# Side-chain chemistry of a minibinder against a thioesterase domain

The site on this target, a thioesterase domain-containing protein from Alphaproteobacteria, poses a mixed chemical problem. Its strands display hydrophobic side chains among small hydroxyl groups, arginines and lysines, so a binder must cover nonpolar surface without stranding polar groups away from water.

Target sequence: MTEARDTQKGEQQKPAIPSPRPPEALDGFTAMELRDPFEAFVGPLYTETAENDGLERLEAFRVDDRHVDADGKLHPGMLMTFADAVVGSTAWNATGRKPCVTLSMQTSYTGTAKVGDLVTARTRLTRKTRAIVFCAADFFVDDELICQATSLWKVLGEH

The starting binder has 64 residues, with two helices flanked by loops.

Starting sequence: HRRRPRLTPEERAAAMQALEDVINALEAYGLDDGSRFSEADYAEMEAQLAILRSGEDLEDDDDR

Structure prediction before any mutation:
């Protein structure tokens, strides 16, 4: 038997994408497209189904055991991760779907959440220029503000 | 024309600080990999910082 496997050829060095958790049915929301392994690792993330210009949107995620610290409270790093994902979507919409990268993300934490809570965000475009997009977001659990963010993004691609 | 400012005072201050920090870091350390920032991008960031510092009302993108 001479069936040699070509297992020694240069294997592609792509990051493994973890299997995402299945999305739940959530009225008024649809699962956001998973854009990279990090979003798959922390997701699903949701955006509202209502159509608009994308410059002010509602987004959400359900807190689970991946998102909390040892005391069962939502980790602020997960809030920053969520902020980056949803603000980035607003910047993308604001530029006519041009790729954007984060320049600055500033967050202030005023509350907490726990496993089972639905964290919602209201994101909005605050200013747009040729190369720089300004955004803001407010984050809530049960209508209580838990975090505020401001952000700058660099537009990539043609101008 | 009616203008609707989109930045709150706190958001304006945060944006000014963020622009200043990015500009200063790039000037001091040259750590942009050249793929993210052109000379025009630097000029735009400086212009935006100057506008935000001036206190002028900001134009909306949908201005007519």

All structures and effects are computed, not measured, with each outcome resting on a structure prediction model's assessment of the interface. Each step mutates the parent sequence, meaning the best design so far. Residues numbered above 100 belong to the target, and all others named here belong to the binder.

## 1. R6Q and E11D

Next to the parent sequence, the R6Q/E11D variant is predicted to bind worse. Loop residue 6 loses its backbone hydrogen bond to target Arg124. In helix 1, the shorter Asp11 keeps the salt bridge to Arg124 but rests on Thr126 instead of Ala136 and Thr150. Either change could be responsible.

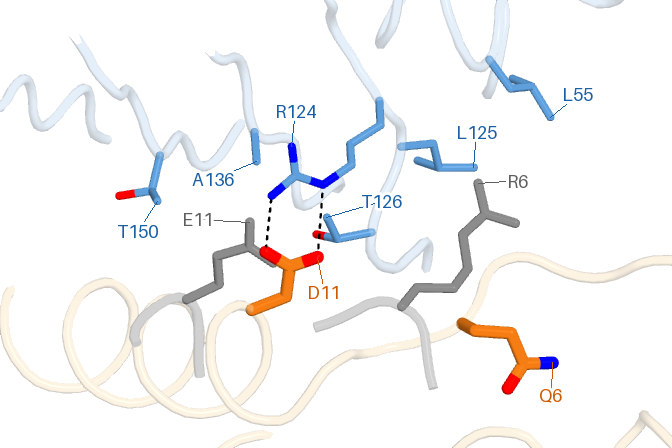
R6Q and E11D near target Arg124, Thr126 and Thr150, with old side chains gray, new ones orange and target residues blue. Each close-up shows one of several predicted models, with close polar atoms joined by dashes; the discussion ignores those that don't recur across predictions.

## 2. L52A and L58A

The L52A/L58A variant is expected to bind far less tightly than the parent sequence. Leu52 in helix 2 covers target Phe134, and Leu58 in the following loop lies against Arg127. The variant cannot be placed reliably, so lost nonpolar contact from the small alanines is only an inference.

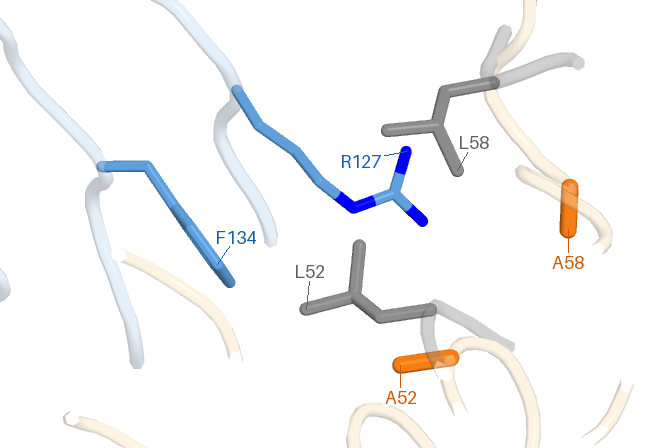
L52A and L58A laid onto the parent pose, beside target Arg127 and Phe134.

## 3. E11M and L52M

In mutant E11M/L52M, predicted binding is diminished. Met11 touches target Gln148 and Thr150 but cannot form the salt bridge to Arg124, while Met52 preserves contact with Phe134. The binder shifts, gaining a salt bridge from Asp57 to Arg127 but losing some Glu44 contacts. Removing the charge at position 11 is a plausible cause.

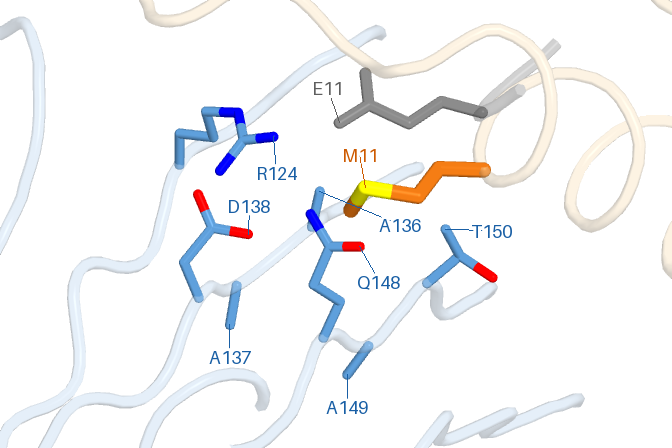
E11M among target Arg124, Gln148 and Thr150.

## 4. A40L, Q48R and E59Y

Carrying A40L, Q48R and E59Y, the binder is predicted to attach less firmly. Ala40 and Glu59 only graze the target, whereas Gln48 in helix 2 hydrogen-bonds to Arg127. An arginine there might repel Arg127, but no dependable pose supports that explanation.

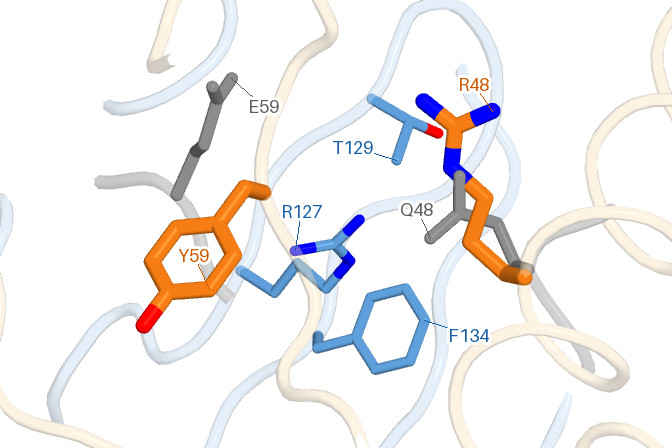
Q48R and E59Y laid onto the parent pose, near target Arg127, Thr129 and Phe134.

## 5. R6I and L19T

The computed verdict on R6I/L19T is greatly reduced binding. In the parent, Leu19 in helix 1 sits on target Phe134 and Leu152, and the Arg6 backbone bonds to Arg124. A small, polar threonine probably suits that hydrophobic patch poorly, although the variant's placement is uncertain and R6I may contribute.

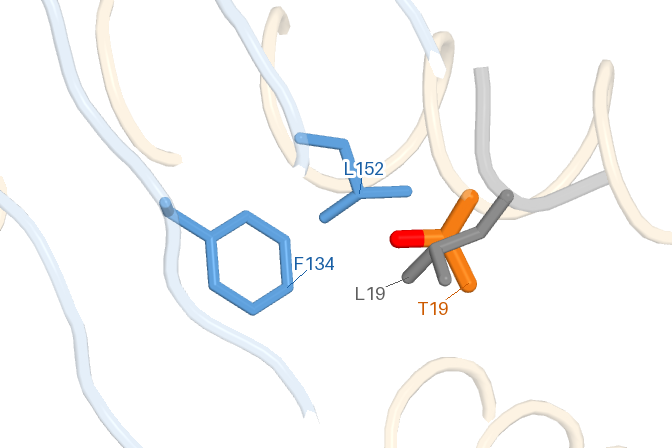
L19T beside target Phe134 and Leu152.

## 6. A18Q and Q48N

Next to the parent sequence, the A18Q/Q48N variant is predicted to bind better. Ala18 in helix 1 touches only target Leu152. Gln18 keeps that contact and hydrogen-bonds to Ser104, Thr150 and the Thr150 backbone, its amide able to both donate and accept. The shorter Asn48 loses its bond to Arg127, but the binder shifts and the Pro5 backbone engages that residue. The Gln18 network is a likely, though not isolated, source of the gain. Both mutations are carried forward.

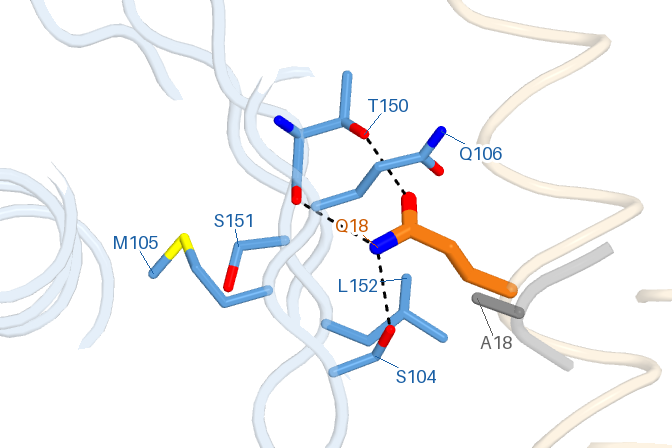
A18Q among target Ser104, Thr150 and Leu152.

## 7. Q18Y and E44D

The Q18Y/E44D variant is expected to bind far less tightly than the parent sequence. Tyrosine may be too bulky to reproduce the Gln18 hydrogen bonds. Aspartate shortens Glu44, which reaches from helix 2 to the target loop of Thr129, Arg130 and Ala131. Without a reliable pose, the cause remains open.

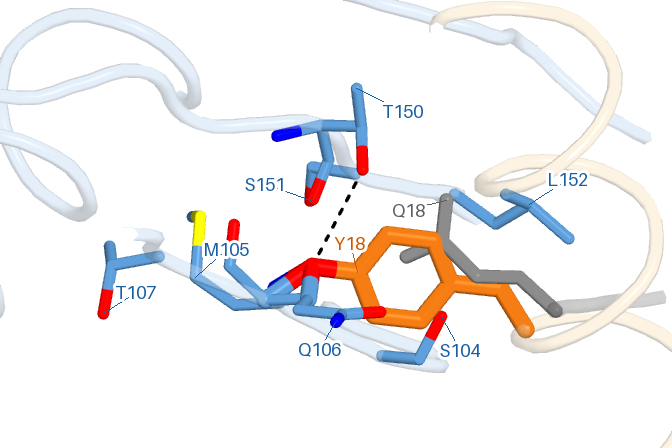
Q18Y near target Ser104, Gln106 and Thr150.

## 8. P5Q and D60E

In mutant P5Q/D60E, predicted binding is diminished. Each terminal loop loses hydrogen bonding: residue 5 to target Arg127, and residue 60 to the Lys128 backbone. Asp57 and Leu58 also lose polar contacts with Arg127. Rigid proline and short aspartate may help position these loops, and new Asn48 contacts do not compensate.

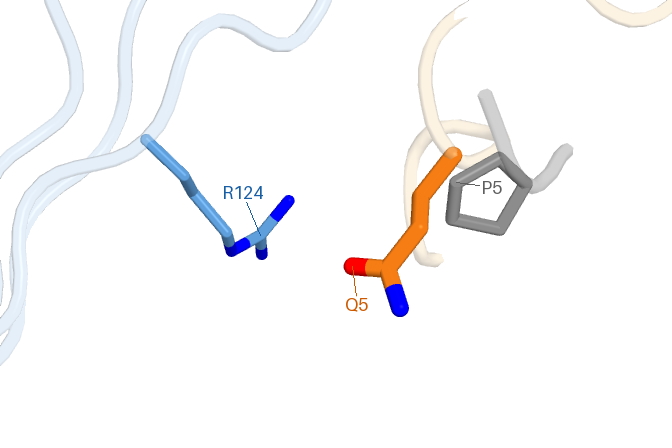
P5Q near target Arg124.

## 9. D41T and L58F

Carrying D41T and L58F, the binder is predicted to attach much less firmly. Asp41 in helix 2 forms salt bridges with target Arg130 and Lys154, and neutral threonine loses both. Phe58 still meets Arg127 but gives up the backbone hydrogen bond and the Phe134 contact as the pose moves. Both sets of losses could matter.

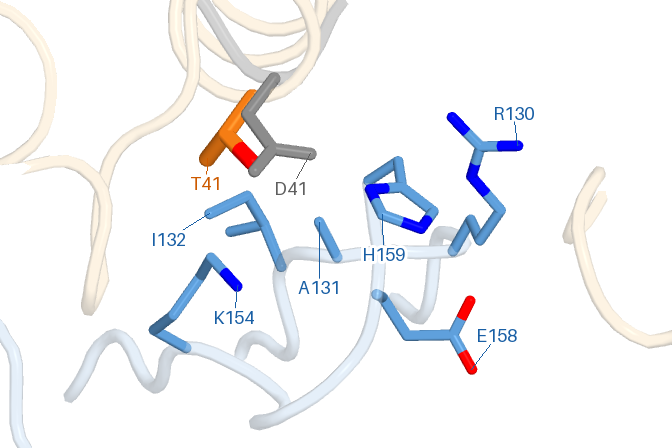
D41T near target Arg130 and Lys154.

## 10. P5R and L19F

The computed verdict on P5R/L19F is reduced binding. Arg5 retains the backbone bond to target Arg127 but brings positive charge close to Arg124. Phe19 trades Leu152 for Ile132 and Phe134, and Glu44 loses hydrogen bonds to Thr129 and Ala131. Repulsion, or disturbance by the larger ring, may explain the decline.

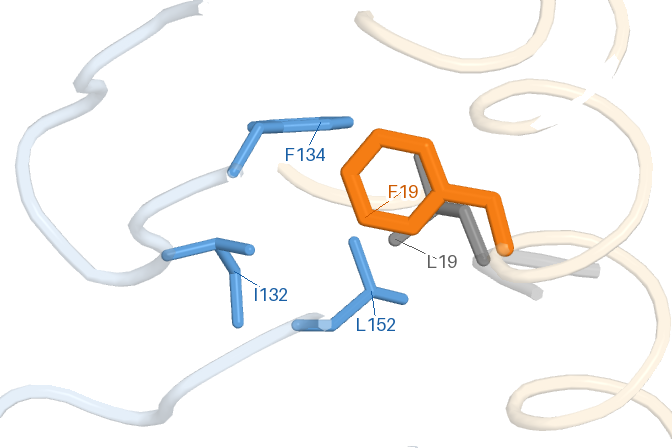
L19F among target Ile132, Phe134 and Leu152.

## 11. L7W, M45W and L58W

Next to the parent sequence, the L7W/M45W/L58W variant is predicted to bind far worse. Loop residue Trp7 adds contact with target Phe134 and a bond to the Thr126 backbone, while Trp45 in helix 2 stays on Ile132. However, Trp58 keeps only its packing against Arg127, and Arg4 and Pro5 lose contacts. The large rings seem to displace the binder.

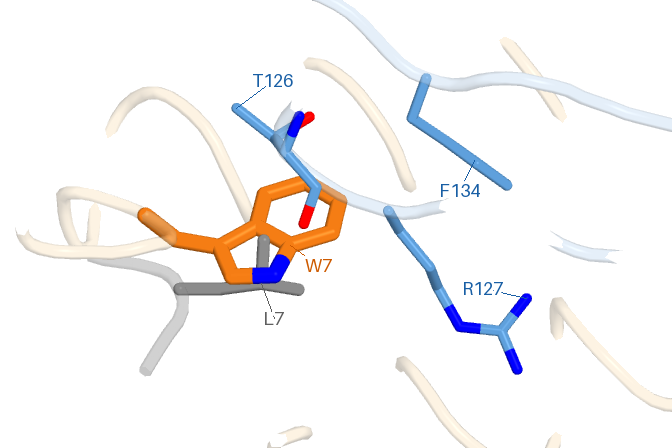
L7W beside target Thr126, Arg127 and Phe134.

## 12. E10F and S38N

The E10F/S38N variant is expected to bind more tightly than the parent sequence. Neither original residue has a consistent target partner. Phe10 now reaches from helix 1 to Thr150, while loop residue Asn38 remains unengaged. Leu19 also regains Phe134, and Asn48 bonds to Thr129. Added nonpolar coverage is a reasonable explanation, though Asn38 could act indirectly. Both mutations are carried forward.

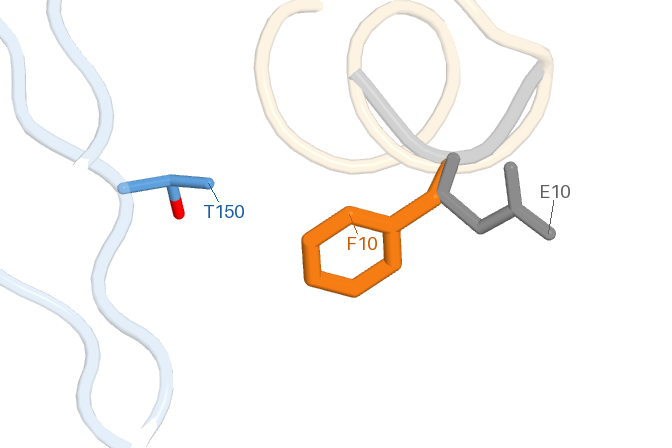
E10F beside target Thr150.

## 13. Q18A and N48Q

In mutant Q18A/N48Q, predicted binding is diminished. This reversal of step 6 restores the Gln48 bond to target Arg127 but removes the hydrogen bonds to Ser104 and Thr150. The Pro5 and Leu58 backbones also release Arg127. The result supports the Gln18/Asn48 pair without separating its members.

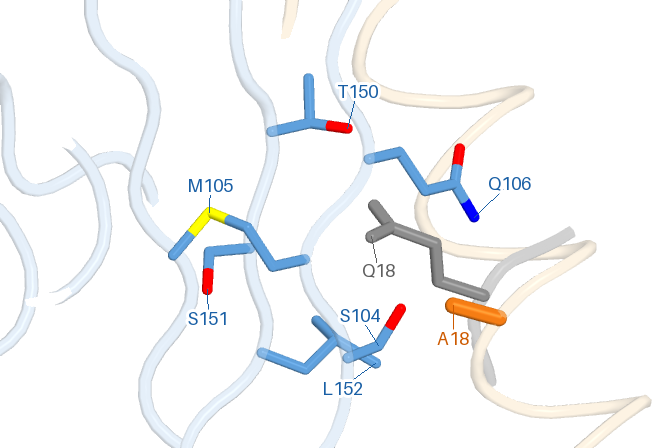
Q18A among target Ser104, Thr150 and Leu152.

## 14. F37Q and E44L

Carrying F37Q and E44L, the binder is predicted to attach much less firmly. Phe37, in the loop between the helices, lies on target Leu103 and Lys154, whereas glutamine only brushes Lys154. Leu44 forfeits the salt bridge and hydrogen bonds to the Arg130 loop, and Asp41 loses its bridge to Arg130 too. Each replacement appears mismatched in polarity.

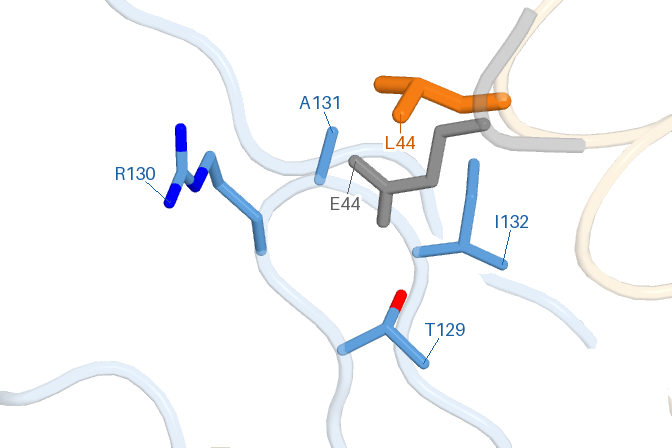
E44L beside target Thr129, Arg130 and Ala131.

## 15. A40R and E44D

The computed verdict on A40R/E44D is essentially unchanged binding. Asp44 loses the hydrogen bonds of glutamate but retains the salt bridge to target Arg130. Arg40, also in helix 2, leans on Arg130 despite their like charges. Charge may be what matters most at position 44, or the new packing may offset a loss. The parent sequence is retained.

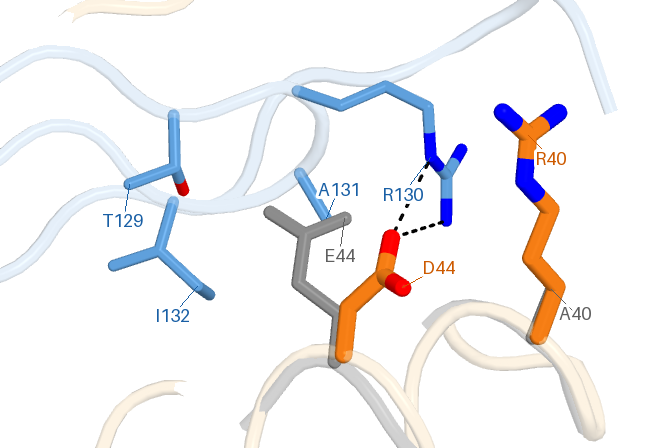
A40R and E44D near target Thr129, Arg130 and Ala131.

## 16. E11A and E44D

Next to the parent sequence, the E11A/E44D variant is predicted to bind far worse. Ala11 cannot pair with target Arg124, and the shifted pose takes Phe10 off Thr150. Asp44 bonds to Thr129 but now lacks the Arg130 salt bridge. Because E44D is tolerated in step 15, E11A is the likelier cause, although that tolerance may depend on Arg40.

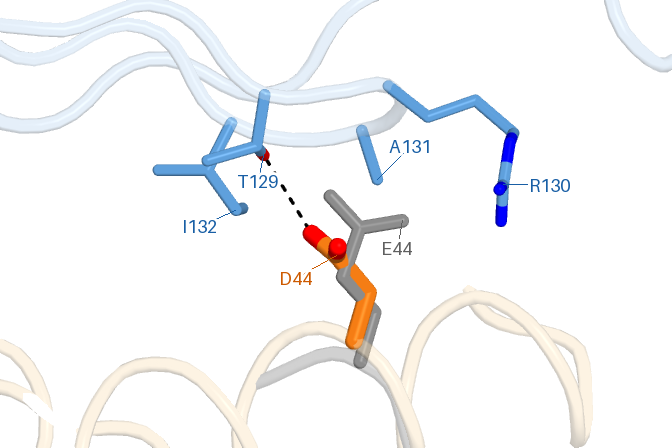
E44D beside target Thr129, Arg130 and Ala131.

## 17. D41V and D60E

The D41V/D60E variant is expected to bind far less tightly than the parent sequence. Val41 touches target Lys154 but forms no salt bridges, Glu60 disengages from Arg127 and Lys128, and the binder moves. Together with step 9, this suggests that position 41 needs its charge, though neither step changes it alone.

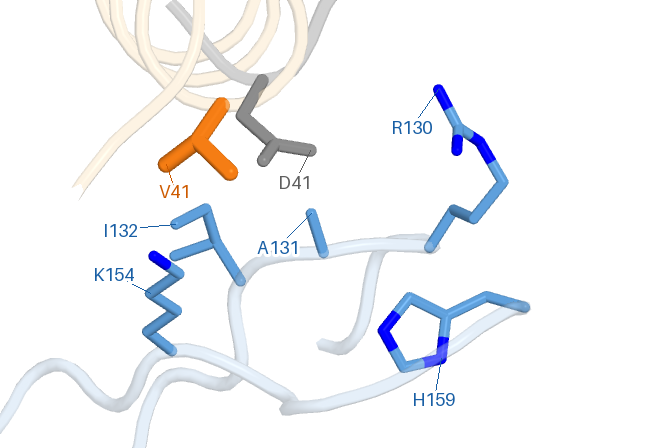
D41V near target Arg130 and Lys154.

## 18. R4L, M16I and Y42L

In mutant R4L/M16I/Y42L, predicted binding is enhanced. Loop residue Leu4 keeps contact with target Leu125 and adds Arg127, while removing a positive charge near a basic surface. Helix positions 16 and 42 make no lasting target contact before or after, so any contribution is presumably indirect. The gain comes despite lost hydrogen bonds from Asn48 and Asp60. All three mutations are carried forward.

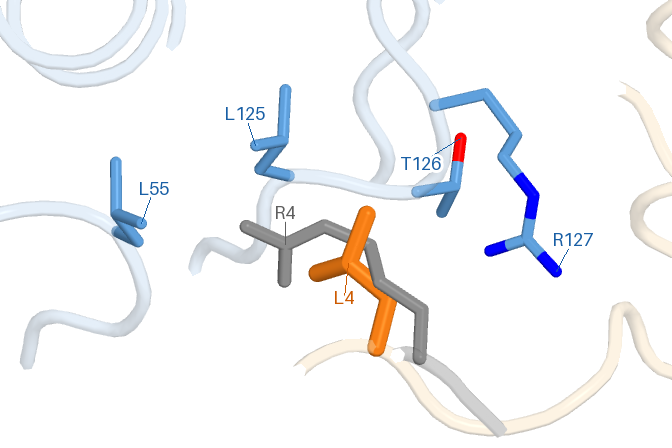
R4L beside target Leu125, Thr126 and Arg127.

## 19. E11Q and L58D

Carrying E11Q and L58D, the binder is predicted to attach much less firmly. Gln11 resembles glutamate in size but loses the salt bridge to target Arg124. Asp58 leaves Arg127 and Phe134, and Leu4, Pro5 and Leu7 also lose Arg127. Despite its complementary charge, aspartate seems a poor substitute for leucine against this arginine.

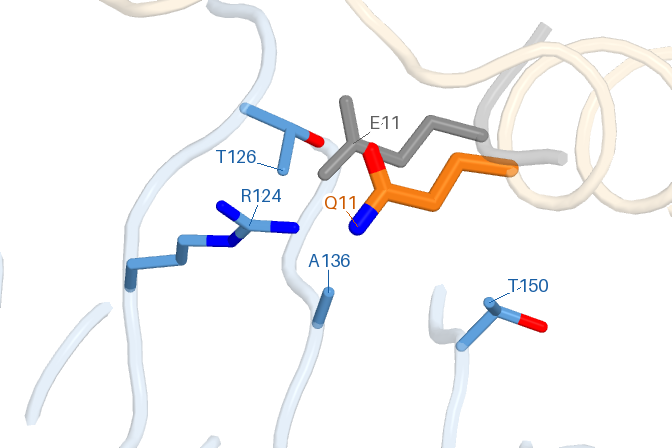
E11Q among target Arg124, Thr126, Ala136 and Thr150.

## What the target wants from a binder

The best design comes from step 18 and carries R4L, E10F, M16I, A18Q, S38N, Y42L and Q48N. It is predicted to bind far better than the start, with a confidently modelled interface.

Final sequence: HRRLPRLTPFERAAAIQQLEDVINALEAYGLDDGSRFNEADLAEMEANLAILRSGEDLEDDDDR

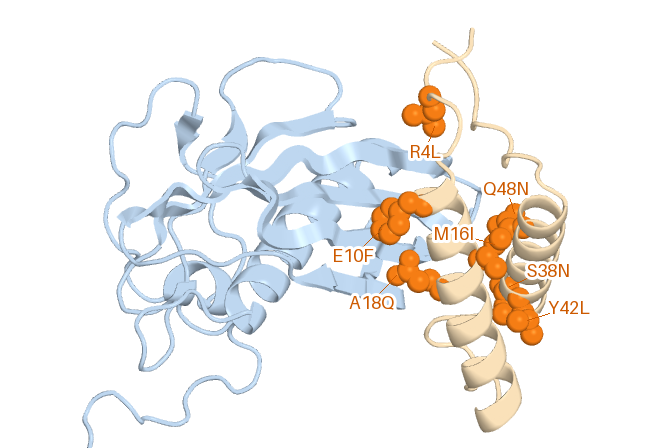
The final complex, with the target pale blue, the binder pale orange and side chains that differ from the start as orange spheres.

The predictions favor acids facing the target's basic residues: Glu11 with Arg124, Asp41 with Arg130 and Lys154, and Glu44 with the Arg130 loop, where aspartate is tolerated in one combination. They also favor glutamine at position 18, bonding to Ser104 and Thr150.

Around these polar contacts, the preferred side chains are hydrophobic. Leu19 covers Phe134 and Leu152, Met45 meets Ile132, and Leu4, Leu7 and Leu58 gather around Arg127, which also bonds to the Pro5 backbone. Aromatic rings fit at position 10, against Thr150, and position 37, against Leu103.

The predictions disfavor designs that neutralize the three acids, put bulky rings at positions 18, 19 or 58, or replace the hydrophobic residues at 19, 37 or 58 with small or polar ones. Because every step combines mutations, these preferences for individual positions remain inferences.